# Nanobody substitutions against a carrier domain-containing protein

The target is a carrier domain-containing protein from Actinomycetes.

Target sequence: MDHVCDDPQGEHSVTTSERPPGPAPLAPPDEERVLAEIAALIVEVLGDYAPDPAEIRPETLFGDDLELESIDLVMLSGRLQERYGEQVNFAEFVASLEIDEVIELSVGRLVDHVLHSLGAAPEAGATPWS

Starting nanobody, numbered sequentially along its chain: QVQLVESGGGLVQAGGSLRLSCAASGFTFSDYEMAWFRRAPGKEREFVAAISKRRGTTFYTDSVKGRFTISRDHAKNTVSLQMNSLRPEDTAVYYCAASDNLFARSQGYDYWGQGTRVTVSA

All structures and binding effects described here are computed predictions rather than laboratory measurements.

## Round 1: F59→L

Binder residue F59, in CDR2, rests against the target's I71, V74 and M75. If the binder takes on F59→L, its engagement with the target is predicted to be enhanced.

Leucine keeps the same partners, and the binder's A50 now reaches target I71. The smaller side chain may let this hydrophobic helix face settle closer. The substitution is carried forward.

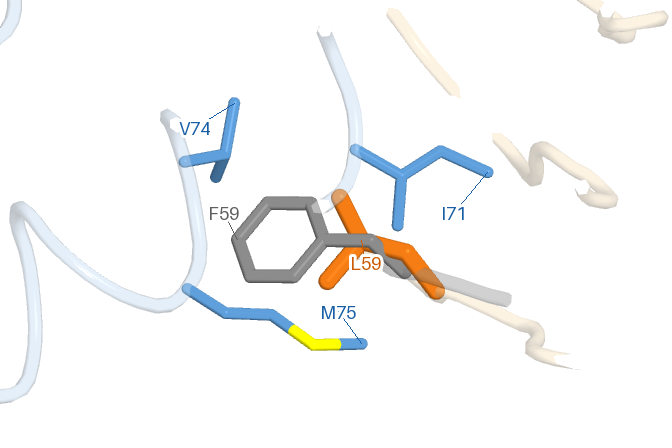
F59→L beside target I71, V74 and M75, with the old side chain in gray, the new one in orange and target residues in blue. Throughout, dashed lines are the polar contacts of just the one model drawn; a bond that most other predictions lack is treated as absent in the text.

## Round 2: L59→K

Lysine replaces the leucine that now covers target I71, V74 and M75. Variant L59→K shows a large predicted loss in affinity relative to the best design so far.

No reliable bound arrangement emerges. A likely cause is the cost of burying a charge against nonpolar side chains, which suit both leucine and phenylalanine. L59 stays.

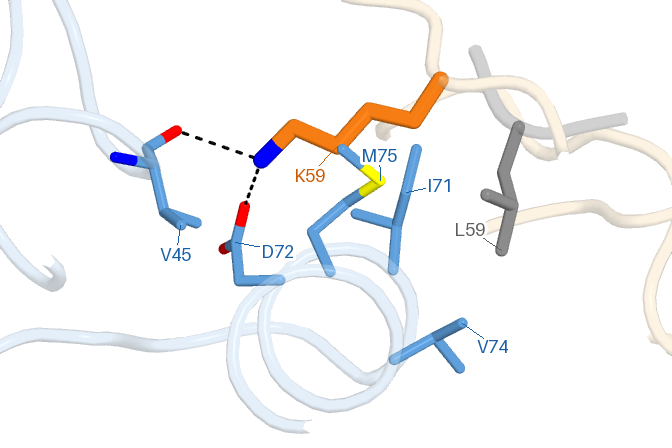
L59→K with target V45, I71, D72, V74 and M75.

## Round 3: T57→W

The binder's T57, also in CDR2, lies against target M75. Bearing the T57→W substitution, the binder is expected to bind much less strongly.

The complex cannot be modelled with confidence, but the bulky indole ring plausibly needs more room than this site offers. T57 is retained.

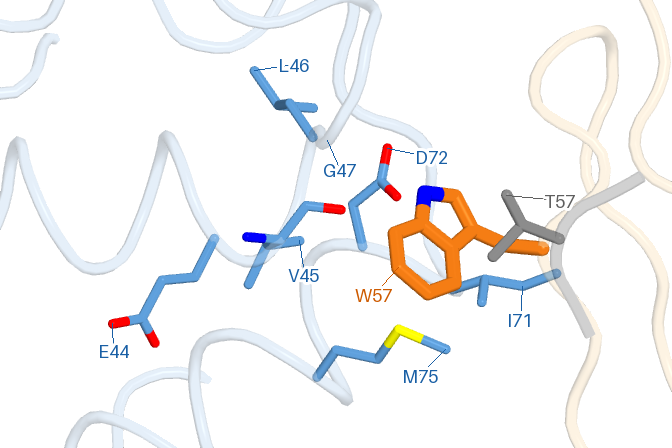
T57→W with nearby target residues, including L46, I71, D72 and M75.

## Round 4: R55→K

In CDR2, R55 leans on target Y49 and forms salt bridges with target E69 and D72. If the binder takes on R55→K, its predicted engagement is essentially preserved.

Lysine reproduces these interactions, and binder L102 gains contact with target V102. Either long, positive side chain appears to satisfy the acidic patch. With no clear advantage to the change, R55 stays.

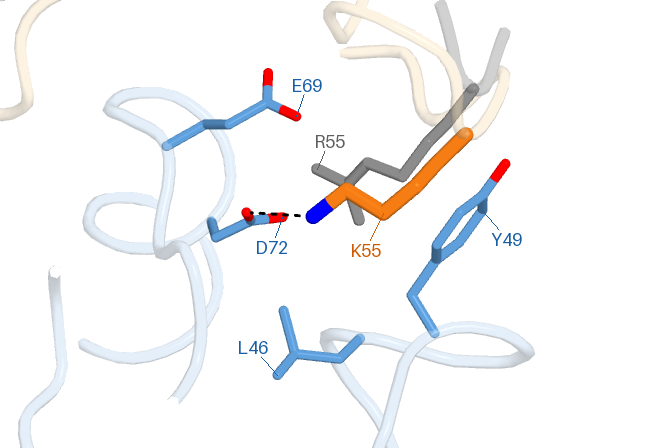
R55→K among target L46, Y49, E69 and D72.

## Round 5: K53→N and A104→T

The binder's K53 lies against target E69 and hydrogen-bonds to it through its own backbone, while A104, in CDR3, only grazes target S70. The variant with K53→N and A104→T shows a computed loss in affinity.

Its placement on the target is uncertain, and this round cannot separate the effects of the two substitutions. Neither is kept.

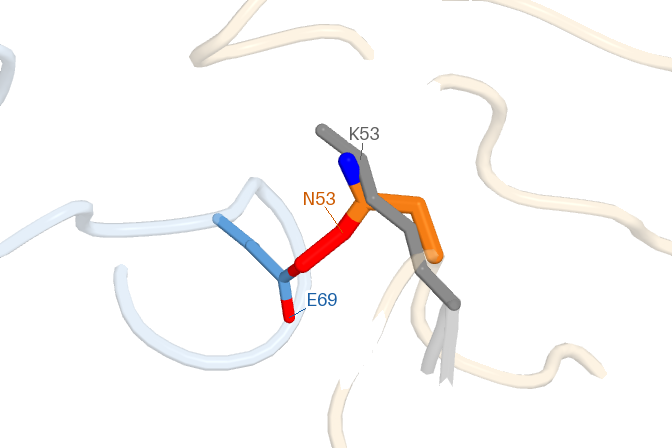
K53→N beside target E69.

## Round 6: K53→A

Here K53, the CDR2 neighbor of target E69, changes alone. Bearing K53→A, the binder is predicted to bind less strongly.

There is no dependable structure to inspect. Alanine can still make a backbone hydrogen bond, so the loss suggests that the lysine side chain matters, through its packing or its positive charge near the glutamate. K53 remains.

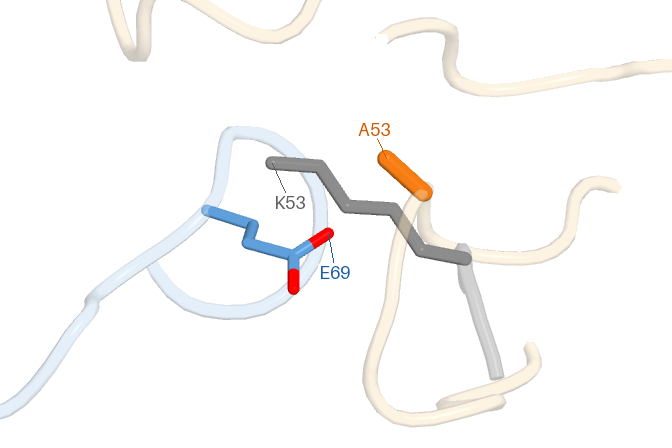
K53→A beside target E69.

## Round 7: S106→F

The small, polar S106 in CDR3 contacts target A95. If the binder takes on S106→F, its modelled engagement is greatly enhanced.

The ring reaches target L73, V74, F90, A91 and V94. Elsewhere, the backbone of binder A104 hydrogen-bonds to target S70, and binder T57 gains contact with target I71 as A50 loses it. Phenylalanine probably fills a hydrophobic hollow between helices that serine leaves empty. This variant becomes the best design so far.

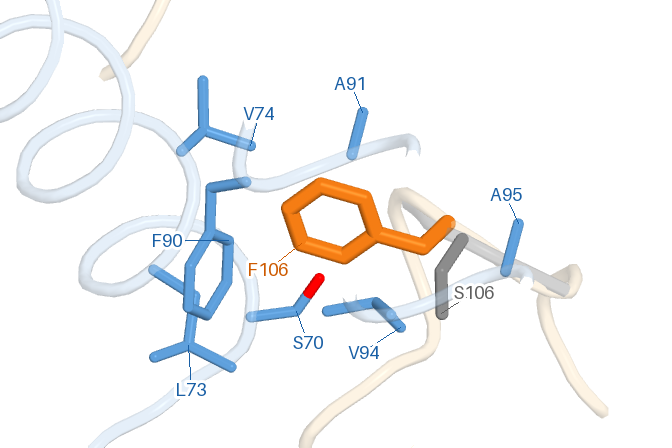
S106→F with target L73, V74, F90, A91, V94 and A95.

## Round 8: R54→Y and R55→W

The binder's R54 only brushes target E69, whereas R55 touches target Y49 and pairs with E69 and D72. Combining R54→Y with R55→W gives a large predicted loss in affinity.

No trustworthy binding geometry results. Removing positive charges beside an acidic patch may be responsible, as may the added aromatic bulk, but neither substitution can be singled out. Both arginines stay.

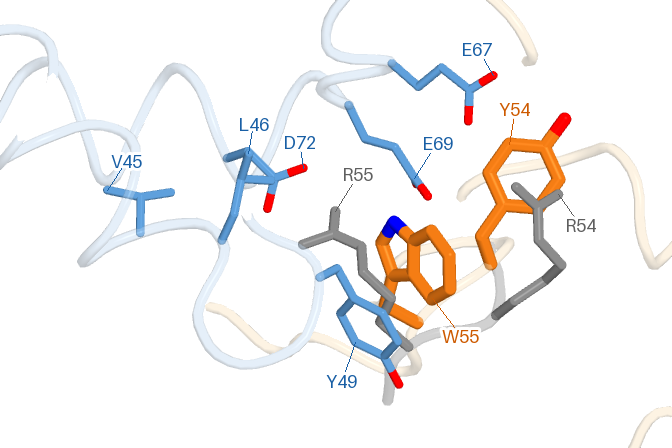
R54→Y and R55→W with target L46, Y49, E67, E69 and D72.

## Round 9: R55→N and R105→S

Binder R55 supplies the salt bridges to target E69 and D72. In CDR3, R105 lies along target S70 and V74, with its backbone hydrogen-bonded to S70. Bearing R55→N and R105→S, the binder is expected to bind far less strongly.

N55 makes no lasting contact with the target. S105 keeps the backbone bond and adds another hydrogen bond to S70, but gives up the packing, while binder R54 bonds to the backbone of target E67. The new bonds apparently cannot repay the lost salt bridges and packing, though each substitution's share is unknown. Both are set aside.

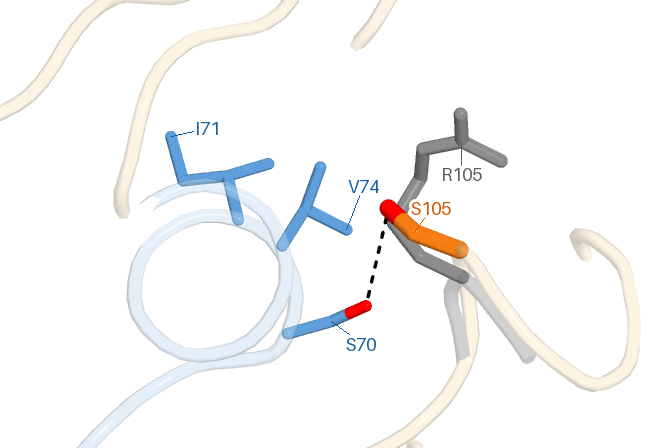
R105→S with target S70, I71 and V74.

## Round 10: K53→N and F106→H

Binder K53 contacts target E69, and F106 sits among target L73, V74, F90, A91 and V94. If the binder takes on K53→N and F106→H, its engagement is predicted to be severely impaired.

The model leaves the new contacts unresolved. A polar histidine would plausibly suit the hydrophobic hollow poorly, and round 6 suggests that losing K53 has a cost of its own, so both may contribute. Neither is adopted.

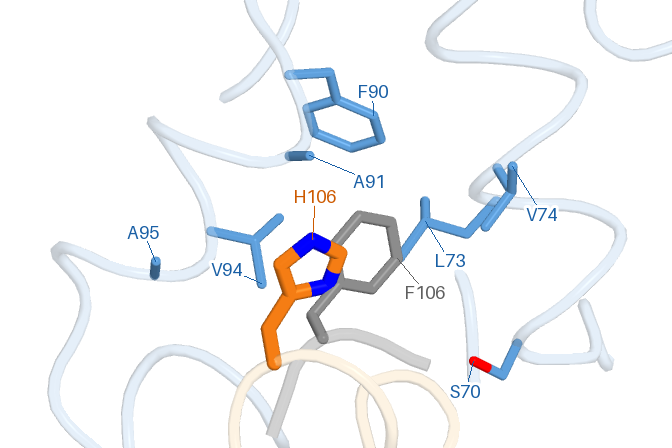
F106→H with target L73, V74, F90, A91 and V94.

## Round 11: F103→L

In CDR3, F103 touches the target's L73, V94, V102 and L105. Variant F103→L shows a computed gain in affinity.

Of those partners, leucine keeps only V94 and V102, but binder Q107 now hydrogen-bonds to the target backbone at V94 and L97. The smaller side chain may let the loop adopt a better position, a reminder that a substitution can act through its neighbors. L103 is carried forward.

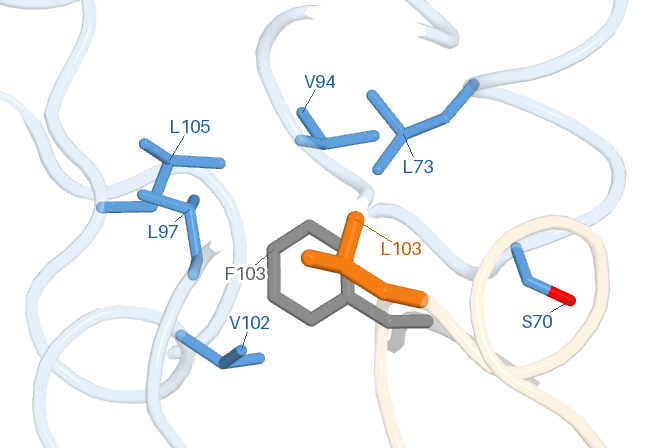
F103→L with target L73, V94, L97, V102 and L105.

## Round 12: L102→Y

The binder's L102 nestles against target F62, L68, E69 and L73 and shares a backbone-to-backbone hydrogen bond with target S70. Bearing L102→Y, the binder is predicted to bind with about the same strength.

Tyrosine loses target L68, keeps the other contacts, and adds target G63 and V102, including a hydrogen bond to the V102 backbone. Binder L103 also reaches target L73. These additions bring no clear benefit, perhaps because burying the hydroxyl costs as much as they return. L102 stays in the best design so far.

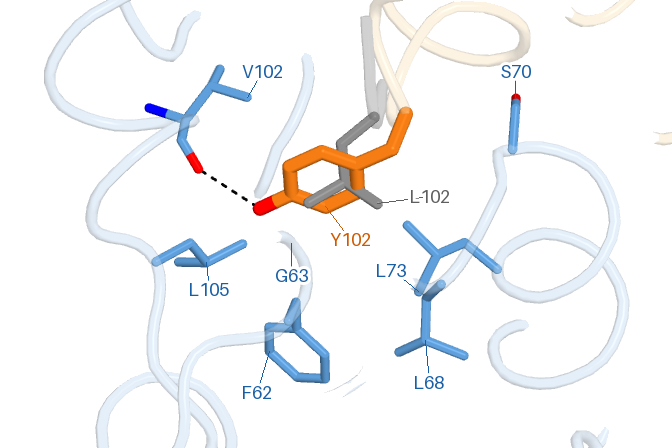
L102→Y with target F62, G63, L68, S70, L73 and V102.

## Round 13: T57→Y

At this stage, binder T57 makes only glancing contact with target I71, D72 and M75. If the binder takes on T57→Y, its engagement is expected to be impaired.

Tyrosine forms a hydrogen bond to the backbone of target L46, which does not explain the loss. Taken with the tryptophan of round 3, the result suggests that large rings fit poorly here. T57 is kept.

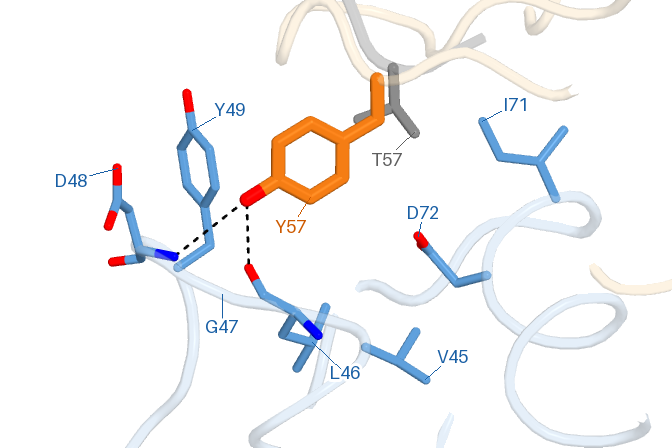
T57→Y with target L46, G47, Y49, I71 and D72.

## Round 14: L102→Y and R105→L

Binder L102 contacts target F62, L68, E69 and L73, while R105 lies along target S70 and V74. Both bond to S70 through their backbones. The variant with L102→Y and R105→L shows a predicted gain in affinity.

Y102 repeats its round 12 contacts, and binder L103 again reaches target L73. The binder's new L105 keeps the arginine's interactions and adds target I71, while binder E33 shifts its packing from target I71 to E69. Because L102→Y alone makes little difference on the same background, the gain probably comes from R105→L, alone or in cooperation with the tyrosine. Leucine seems a better match than a charged residue for this nonpolar helix face. Both substitutions are carried forward.

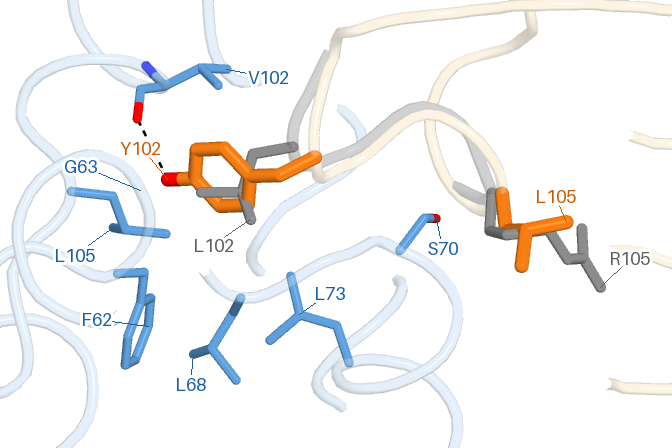
L102→Y and R105→L with target F62, G63, L68, S70, L73 and V102.

## Round 15: E33→V

In CDR1, E33 touches target E69 and S70 and hydrogen-bonds to the target backbone at S70 and I71, despite the like charge of E69 close by. Bearing E33→V, the binder is predicted to bind much less strongly.

No convincing complex is obtained. Target S70 and I71 begin a helix, where exposed backbone NH groups favor a carboxylate partner. Valine cannot accept those hydrogen bonds, and their loss probably outweighs any relief from repulsion. E33 is retained.

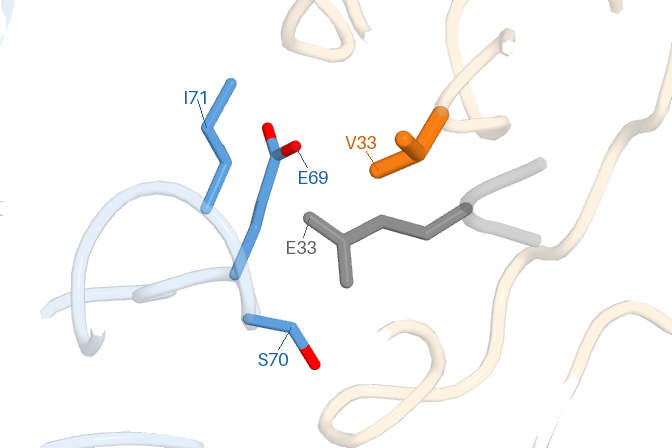
E33→V with target E69, S70 and I71.

## The final design

The best design overall comes from round 14 and carries F59→L, L102→Y, F103→L, R105→L and S106→F. Its predicted binding is far better than that of the starting nanobody, and its interface is modelled with confidence.

Final sequence: QVQLVESGGGLVQAGGSLRLSCAASGFTFSDYEMAWFRRAPGKEREFVAAISKRRGTTLYTDSVKGRFTISRDHAKNTVSLQMNSLRPEDTAVYYCAASDNYLALFQGYDYWGQGTRVTVSA

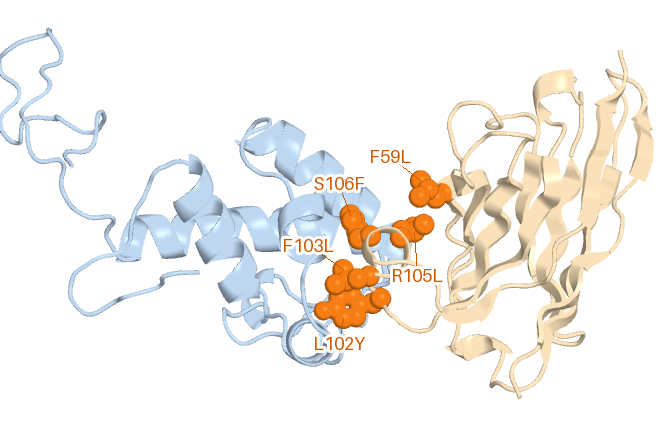
The whole final complex, with the target in pale blue, the binder in pale orange and side chains that differ from the start as orange spheres.

## What this target wants from a binder

The predictions favor hydrophobic side chains over the target's helical surface around I71, L73, V74 and V94. Phenylalanine at binder position 106 gives the largest improvement, while leucine suits positions 59, 103 and 105. Position 102 accepts leucine or tyrosine.

Polar interactions border this patch. Binder E33 bonds to the target backbone at S70 and I71, the CDR3 backbone holds target S70, and binder Q107 reaches the target backbone at V94 and L97. Near the target's acidic E69 and D72, the models favor lysine at binder position 53 and arginine or lysine at 55.

The changes to avoid in the binder, by these predictions, are a positive charge at 59, a large aromatic ring at 57, removal of the positive side chains at 53 and 55, and a nonpolar replacement for E33. The warning at 55 rests only on paired substitutions.